The binder covers a largely hydrophobic surface of its target, a VanZ-like domain-containing protein from Bacteroidota. This surface is mostly helical, with a few charged side chains among many aromatic and aliphatic ones, and the 86-residue minibinder lays two helices across it. Every structure and binding outcome described here comes from computation, and nothing has been measured.

Target sequence: MKYFLPAIVLTLLIAYFSTRGGVSLPVDLMSIDKLEHFFAYFGLAVTFLWGFWKIARLTNRTAWIVFFCCSLYGFGLEIIQYAYFPDRFFELLDIVANICGAFAGLYLFRFFVNKTS

Starting binder: PEEIEQELEMNIFMNIVFDILTILFTIRSTIIAKVTGNPEEPLKDAIIFTIVLKLLQYYMATQAIEDIEEIEEEEERRRRHRHHRQ

Each mutant is built from, and compared with, the parent sequence, meaning the best design so far.

## Mutant 1

The predicted affinity class for p.Phe25Glu/p.Tyr59Arg is unaltered. Binder residue 25 leaves target Phe17 and gains a backbone hydrogen bond with target Glu36, but brings like charges together. Binder Arg59 keeps target Leu5 while losing Pro6 and the hydrogen bond to the Lys2 backbone. Neither change is kept.

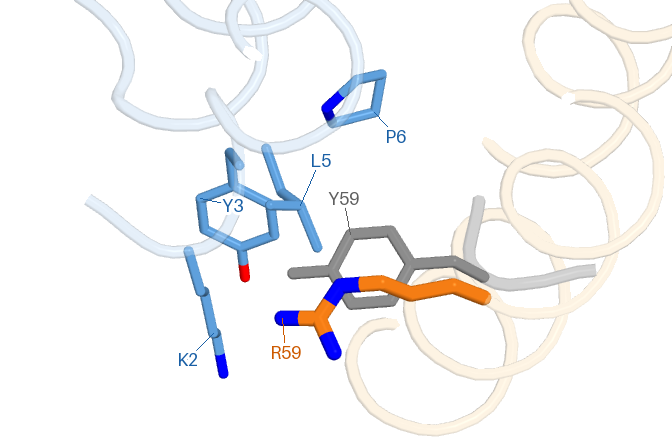
The p.Tyr59Arg change, with the old side chain gray, the new one orange, and target Lys2, Tyr3, Leu5 and Pro6 blue. Throughout, dashed lines are the polar contacts of just the one model drawn; the description keeps to bonds found in a majority of the models.

## Mutant 2

In the model, p.Met14Gln/p.Leu21Met renders the binder neither more nor less potent at binding the target. Binder Met14 touches target Val46, Thr47 and Trp50, whereas the polar glutamine reaches only Trp50. Binder Met21, like the leucine, meets target Phe39. New hydrophobic contacts elsewhere may offset the loss, and the parent sequence stands.

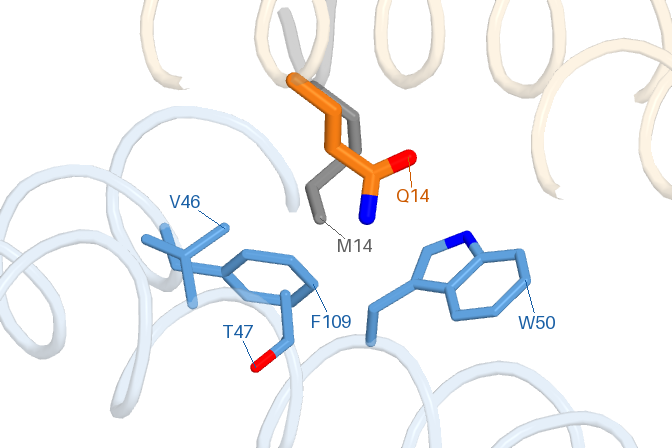
The p.Met14Gln change beside target Val46, Thr47, Trp50 and Phe109.

## Mutant 3

Compared with the parent sequence, p.Phe13Val/p.Met60Val produces looser predicted binding. Binder Phe13 lies against target Val46, Phe109 and Phe112, but valine only grazes target Leu108. Binder Val60 keeps target Trp50 and loses Pro6. Valine is probably too short at one or both sites, and the pair is discarded.

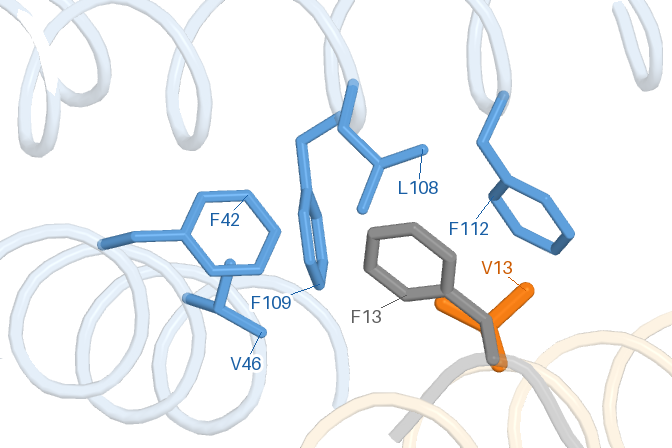
The p.Phe13Val change among target Phe42, Val46, Leu108, Phe109 and Phe112.

## Mutant 4

The p.Tyr59Trp variant is predicted to bind the target about as well. The larger ring spreads from target Leu5 and Pro6 onto Lys2, Tyr3 and Trp50, but gives up the hydrogen bond to the Lys2 backbone. These effects may cancel, and tyrosine stays.

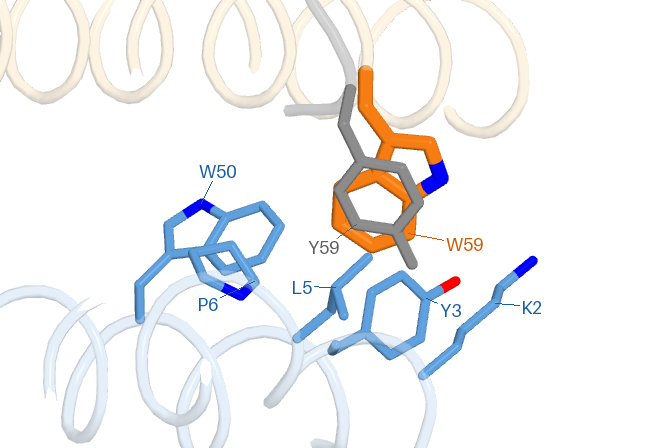
The p.Tyr59Trp change beside target Lys2, Tyr3, Leu5, Pro6 and Trp50.

## Mutant 5

Computed affinity after p.Phe49Tyr is unchanged. Either ring rests on target Leu13 and Phe17, and the added hydroxyl finds no hydrogen-bond partner on the target. Phenylalanine stays.

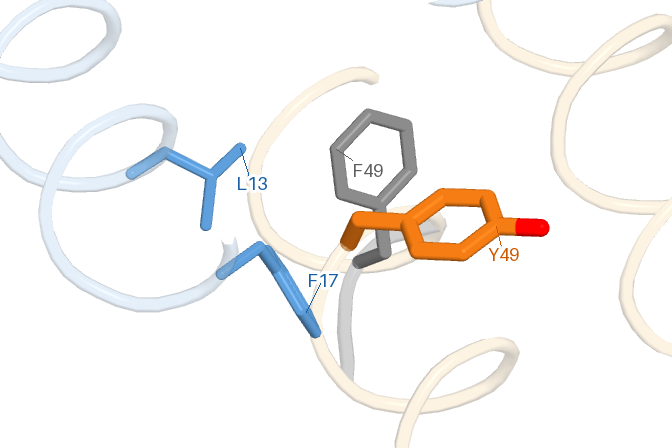
The p.Phe49Tyr change with target Leu13 and Phe17.

## Mutant 6

The predicted affinity class for p.Glu9Ala is improved. Binder Glu9 touches target Phe112 and Thr116 without forming a salt bridge, while alanine touches only Phe112. The gain plausibly comes from removing an unpaired charge beside an aromatic ring, and from alanine's preference for helices. This mutant becomes the parent sequence.

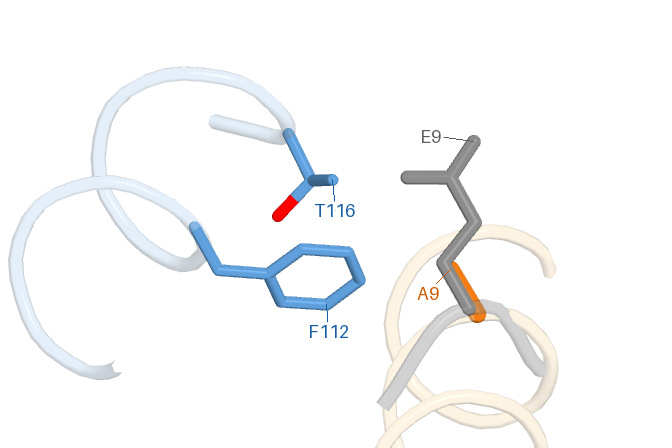
The p.Glu9Ala change with target Phe112 and Thr116.

## Mutant 7

In the model, p.Leu24Val/p.Glu41Gly/p.Ile48Phe renders the binder more potent at binding the target. Binder Leu24 meets only target Phe39, whereas valine also meets Leu35 and Glu36. Binder Phe48 reaches target Leu13 and Phe17, where isoleucine makes no lasting contact. The added packing seems to outweigh losing the salt bridge from binder Glu41 to target Arg20. All three changes are carried forward, their separate contributions unknown.

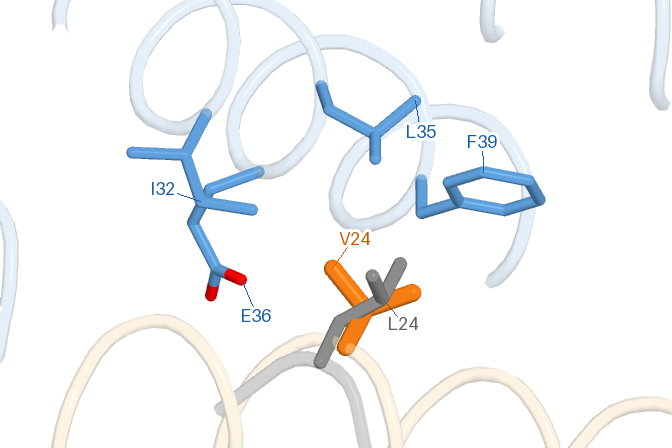
The p.Leu24Val change among target Ile32, Leu35, Glu36 and Phe39.

## Mutant 8

Compared with the parent sequence, p.Asn11His/p.Val24Leu/p.Phe48Ile produces looser modelled binding. Binder residue 24 falls back to target Phe39 alone, and residue 48 loses target Leu13 and Phe17. Binder residue 11 makes no lasting contact in either form, so one or both reversions are the likely cause. The mutant is discarded.

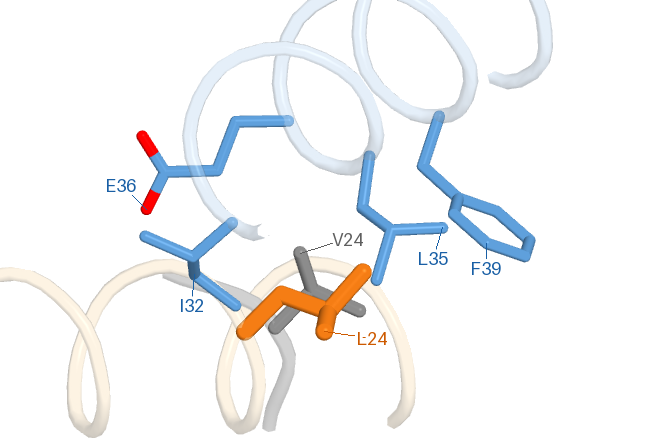
The p.Val24Leu change among target Ile32, Leu35, Glu36 and Phe39.

## Mutant 9

The p.Glu2Pro/p.Ile31Leu variant is predicted to bind the target better. Binder residue 2 gives up a glancing contact with target Ser117, while Leu31 meets target Leu29 and Ile32 just as isoleucine does. Elsewhere, binder Val35 gains target Leu29, and binder Gln6 settles against target Thr116. These small shifts do not clearly explain the gain. Both changes are carried forward.

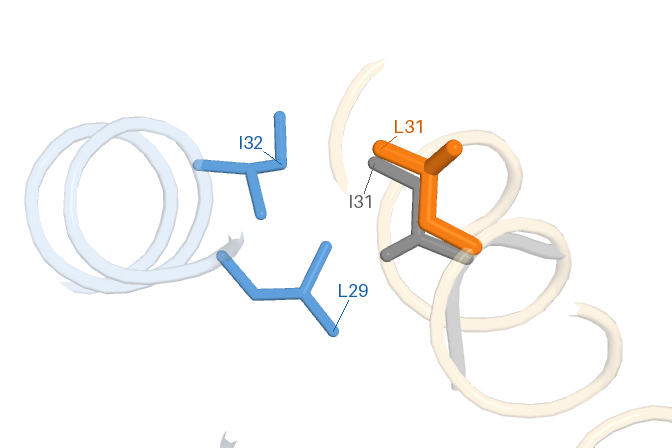
The p.Ile31Leu change with target Leu29 and Ile32.

## Mutant 10

Computed affinity after p.Gln6Pro/p.Leu56Met is reduced. Binder Gln6 hydrogen-bonds to the backbone of target Thr116, whereas proline only brushes target Trp53 and Thr116 and may distort the binder's first helix. Binder Met56 adds target Leu5 to Pro6 and Val9. Proline is the likelier cause, though it is not tested alone, and both changes are dropped.

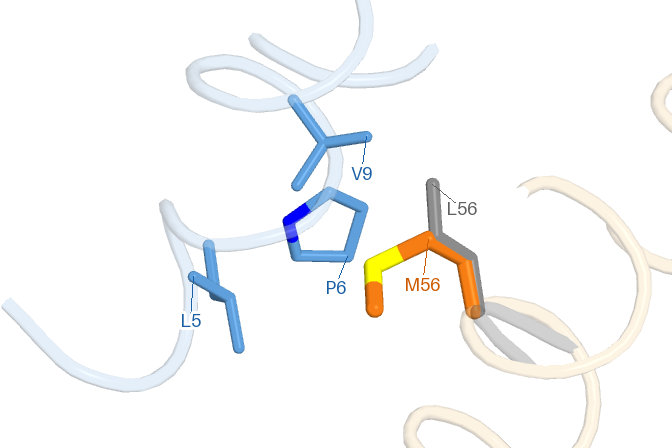
The p.Leu56Met change with target Leu5, Pro6 and Val9.

## Mutant 11

The predicted affinity class for p.Glu73Ala is unaltered. This position on the binder's second helix has no lasting target contact with either side chain, and glutamate stays.

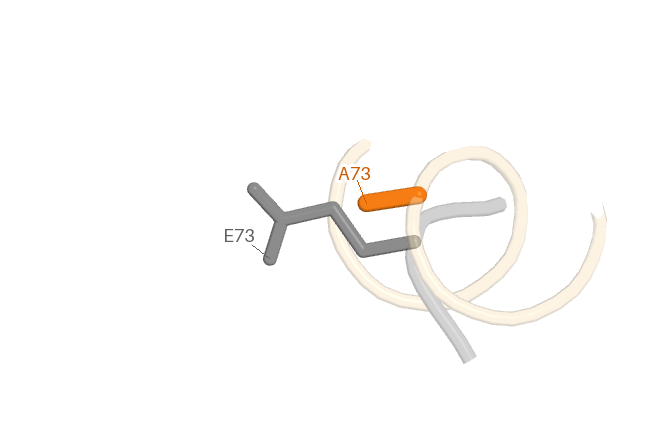
The p.Glu73Ala change, with no target residue near enough to draw.

## Mutant 12

On the present parent sequence, p.Tyr59Trp is expected to render the binder neither more nor less potent. Tryptophan again trades the hydrogen bond to target Lys2 for broader packing, and binder Phe48 loses target Phe17. The change is not kept.

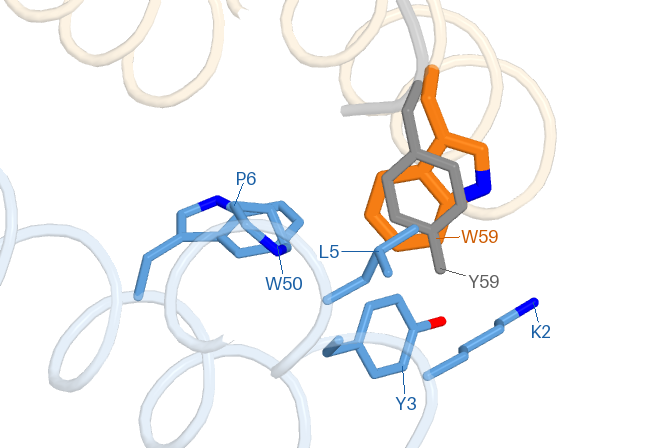
The p.Tyr59Trp change with target Lys2, Tyr3, Leu5, Pro6 and Trp50.

## Mutant 13

Compared with the parent sequence, p.Asn11His produces equivalent predicted binding. Neither side chain engages the target, and asparagine stays. This supports attributing the loss in mutant 8 to the reversions at binder positions 24 and 48.

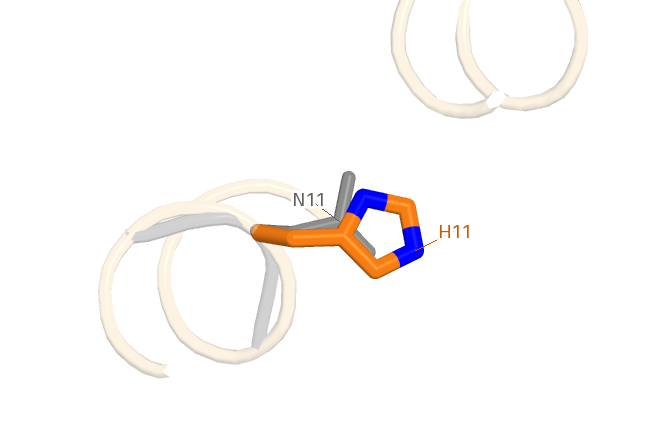
The p.Asn11His change, with no target residue close enough to show.

## Mutant 14

The p.Asn11His/p.Asn38Asp/p.Tyr59Trp variant is predicted to bind about as well. Binder residue 11 and loop residue 38 remain off the interface, while Trp59 gains target Trp50 and loses the hydrogen bond to target Lys2. The parent sequence stands.

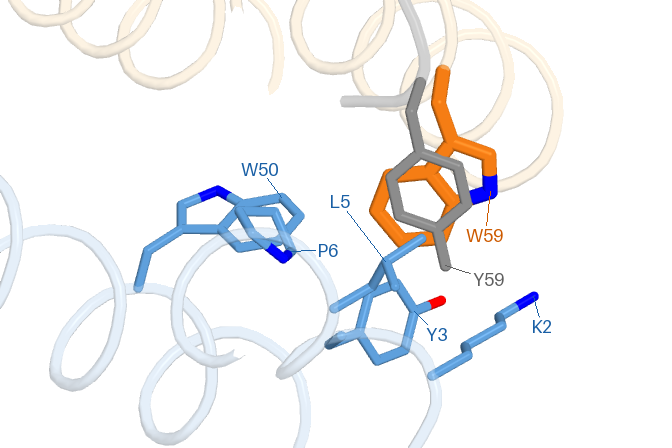
The p.Tyr59Trp change beside target Lys2, Leu5, Pro6 and Trp50.

## Mutant 15

Computed affinity after p.Thr26Val/p.Tyr58Glu/p.Tyr59Trp is unchanged. Binder positions 26 and 58 make no lasting target contact before or after, which may explain why even a new charge is tolerated. Binder Trp59 repeats its exchange of hydrogen bonding for packing. None of the changes is kept.

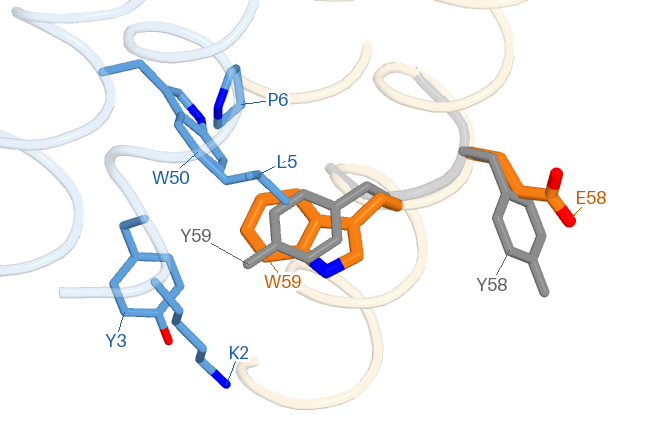
The p.Tyr58Glu/p.Tyr59Trp changes with target Lys2, Leu5, Pro6 and Trp50.

## Mutant 16

The predicted affinity class for p.Val52Thr/p.Tyr59Trp is unaltered. Threonine resembles valine in shape, and both merely skim target Val9 and Leu13. Binder Trp59 again reaches target Trp50, while binder Phe48 loses target Phe17. The parent sequence is retained.

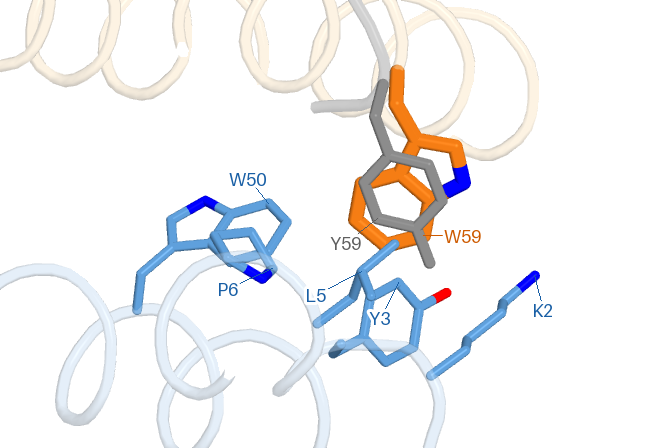
The p.Tyr59Trp change near target Lys2, Leu5, Pro6 and Trp50.

## Mutant 17

In the model, p.Arg85Pro renders the binder neither more nor less potent. Neither residue engages the target, and a proline so near the binder's C terminus probably has little helix to disrupt. Arginine stays.

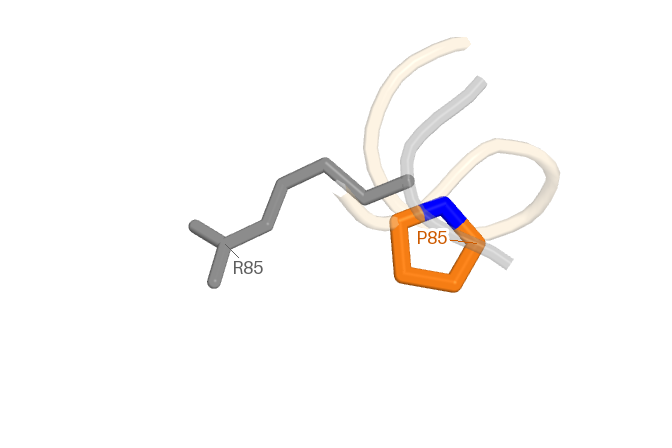
The p.Arg85Pro change, with no target residue within drawing range.

## Mutant 18

Compared with the parent sequence, p.Tyr59Trp/p.Arg85Pro produces equivalent modelled binding, as each change does alone. Binder Pro85 stays off the interface, and Trp59 covers more of the target at the cost of the hydrogen bond to target Lys2. Neither is kept.

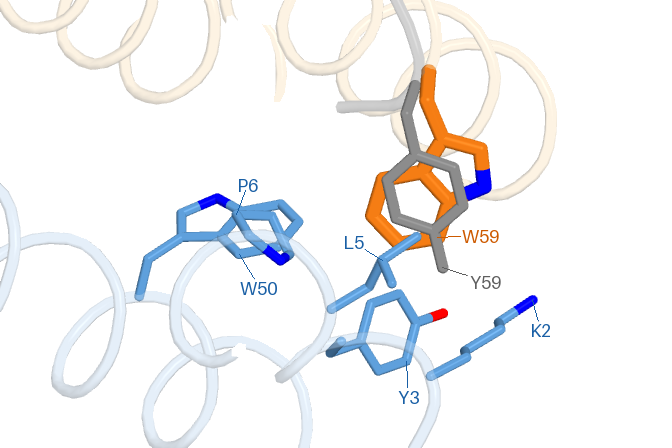
The p.Tyr59Trp change alongside target Lys2, Leu5, Pro6 and Trp50.

## The resulting design

The best design is mutant 9, which carries p.Glu2Pro/p.Glu9Ala/p.Leu24Val/p.Ile31Leu/p.Glu41Gly/p.Ile48Phe. It is predicted to bind far better than the starting binder, and its interface is modelled with confidence.

Final binder: PPEIEQELAMNIFMNIVFDILTIVFTIRSTLIAKVTGNPEGPLKDAIFFTIVLKLLQYYMATQAIEDIEEIEEEEERRRRHRHHRQ

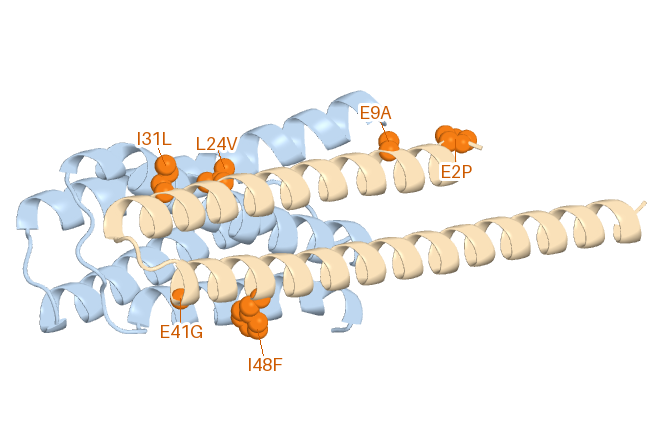
The final complex, with the target pale blue, the binder pale orange, and side chains that differ from the start as orange spheres.

Against this target, the predictions favor a long hydrophobic face on the binder's first helix. Binder Met10, Phe13 and Met14 cover the region around target Trp50, Phe109 and Phe112, with small, uncharged alanine preferred to glutamate at position 9. Aliphatic binder residues Val17, Ile20, Leu21 and Val24 continue along target Phe42 and Phe39, and binder Leu31 meets target Leu29 and Ile32.

On the second helix, the favored design places aromatic rings at positions 48 and 49 near target Leu13 and Phe17, although binder Phe48 is supported only together with Val24. Binder position 59 accepts tyrosine or tryptophan about equally. Complementary charges accompany this packing: binder Glu7 and Asp67 pair with target Lys54, binder Arg28 with target Asp33, binder Asp45 with target Arg20, and binder Glu66 with target Lys2.

The predictions disfavor three combinations in the binder: valines at 13 and 60, leucine at 24 with isoleucine at 48, and proline at 6 with methionine at 56. The changes tested alone away from the interface bring no predicted gain.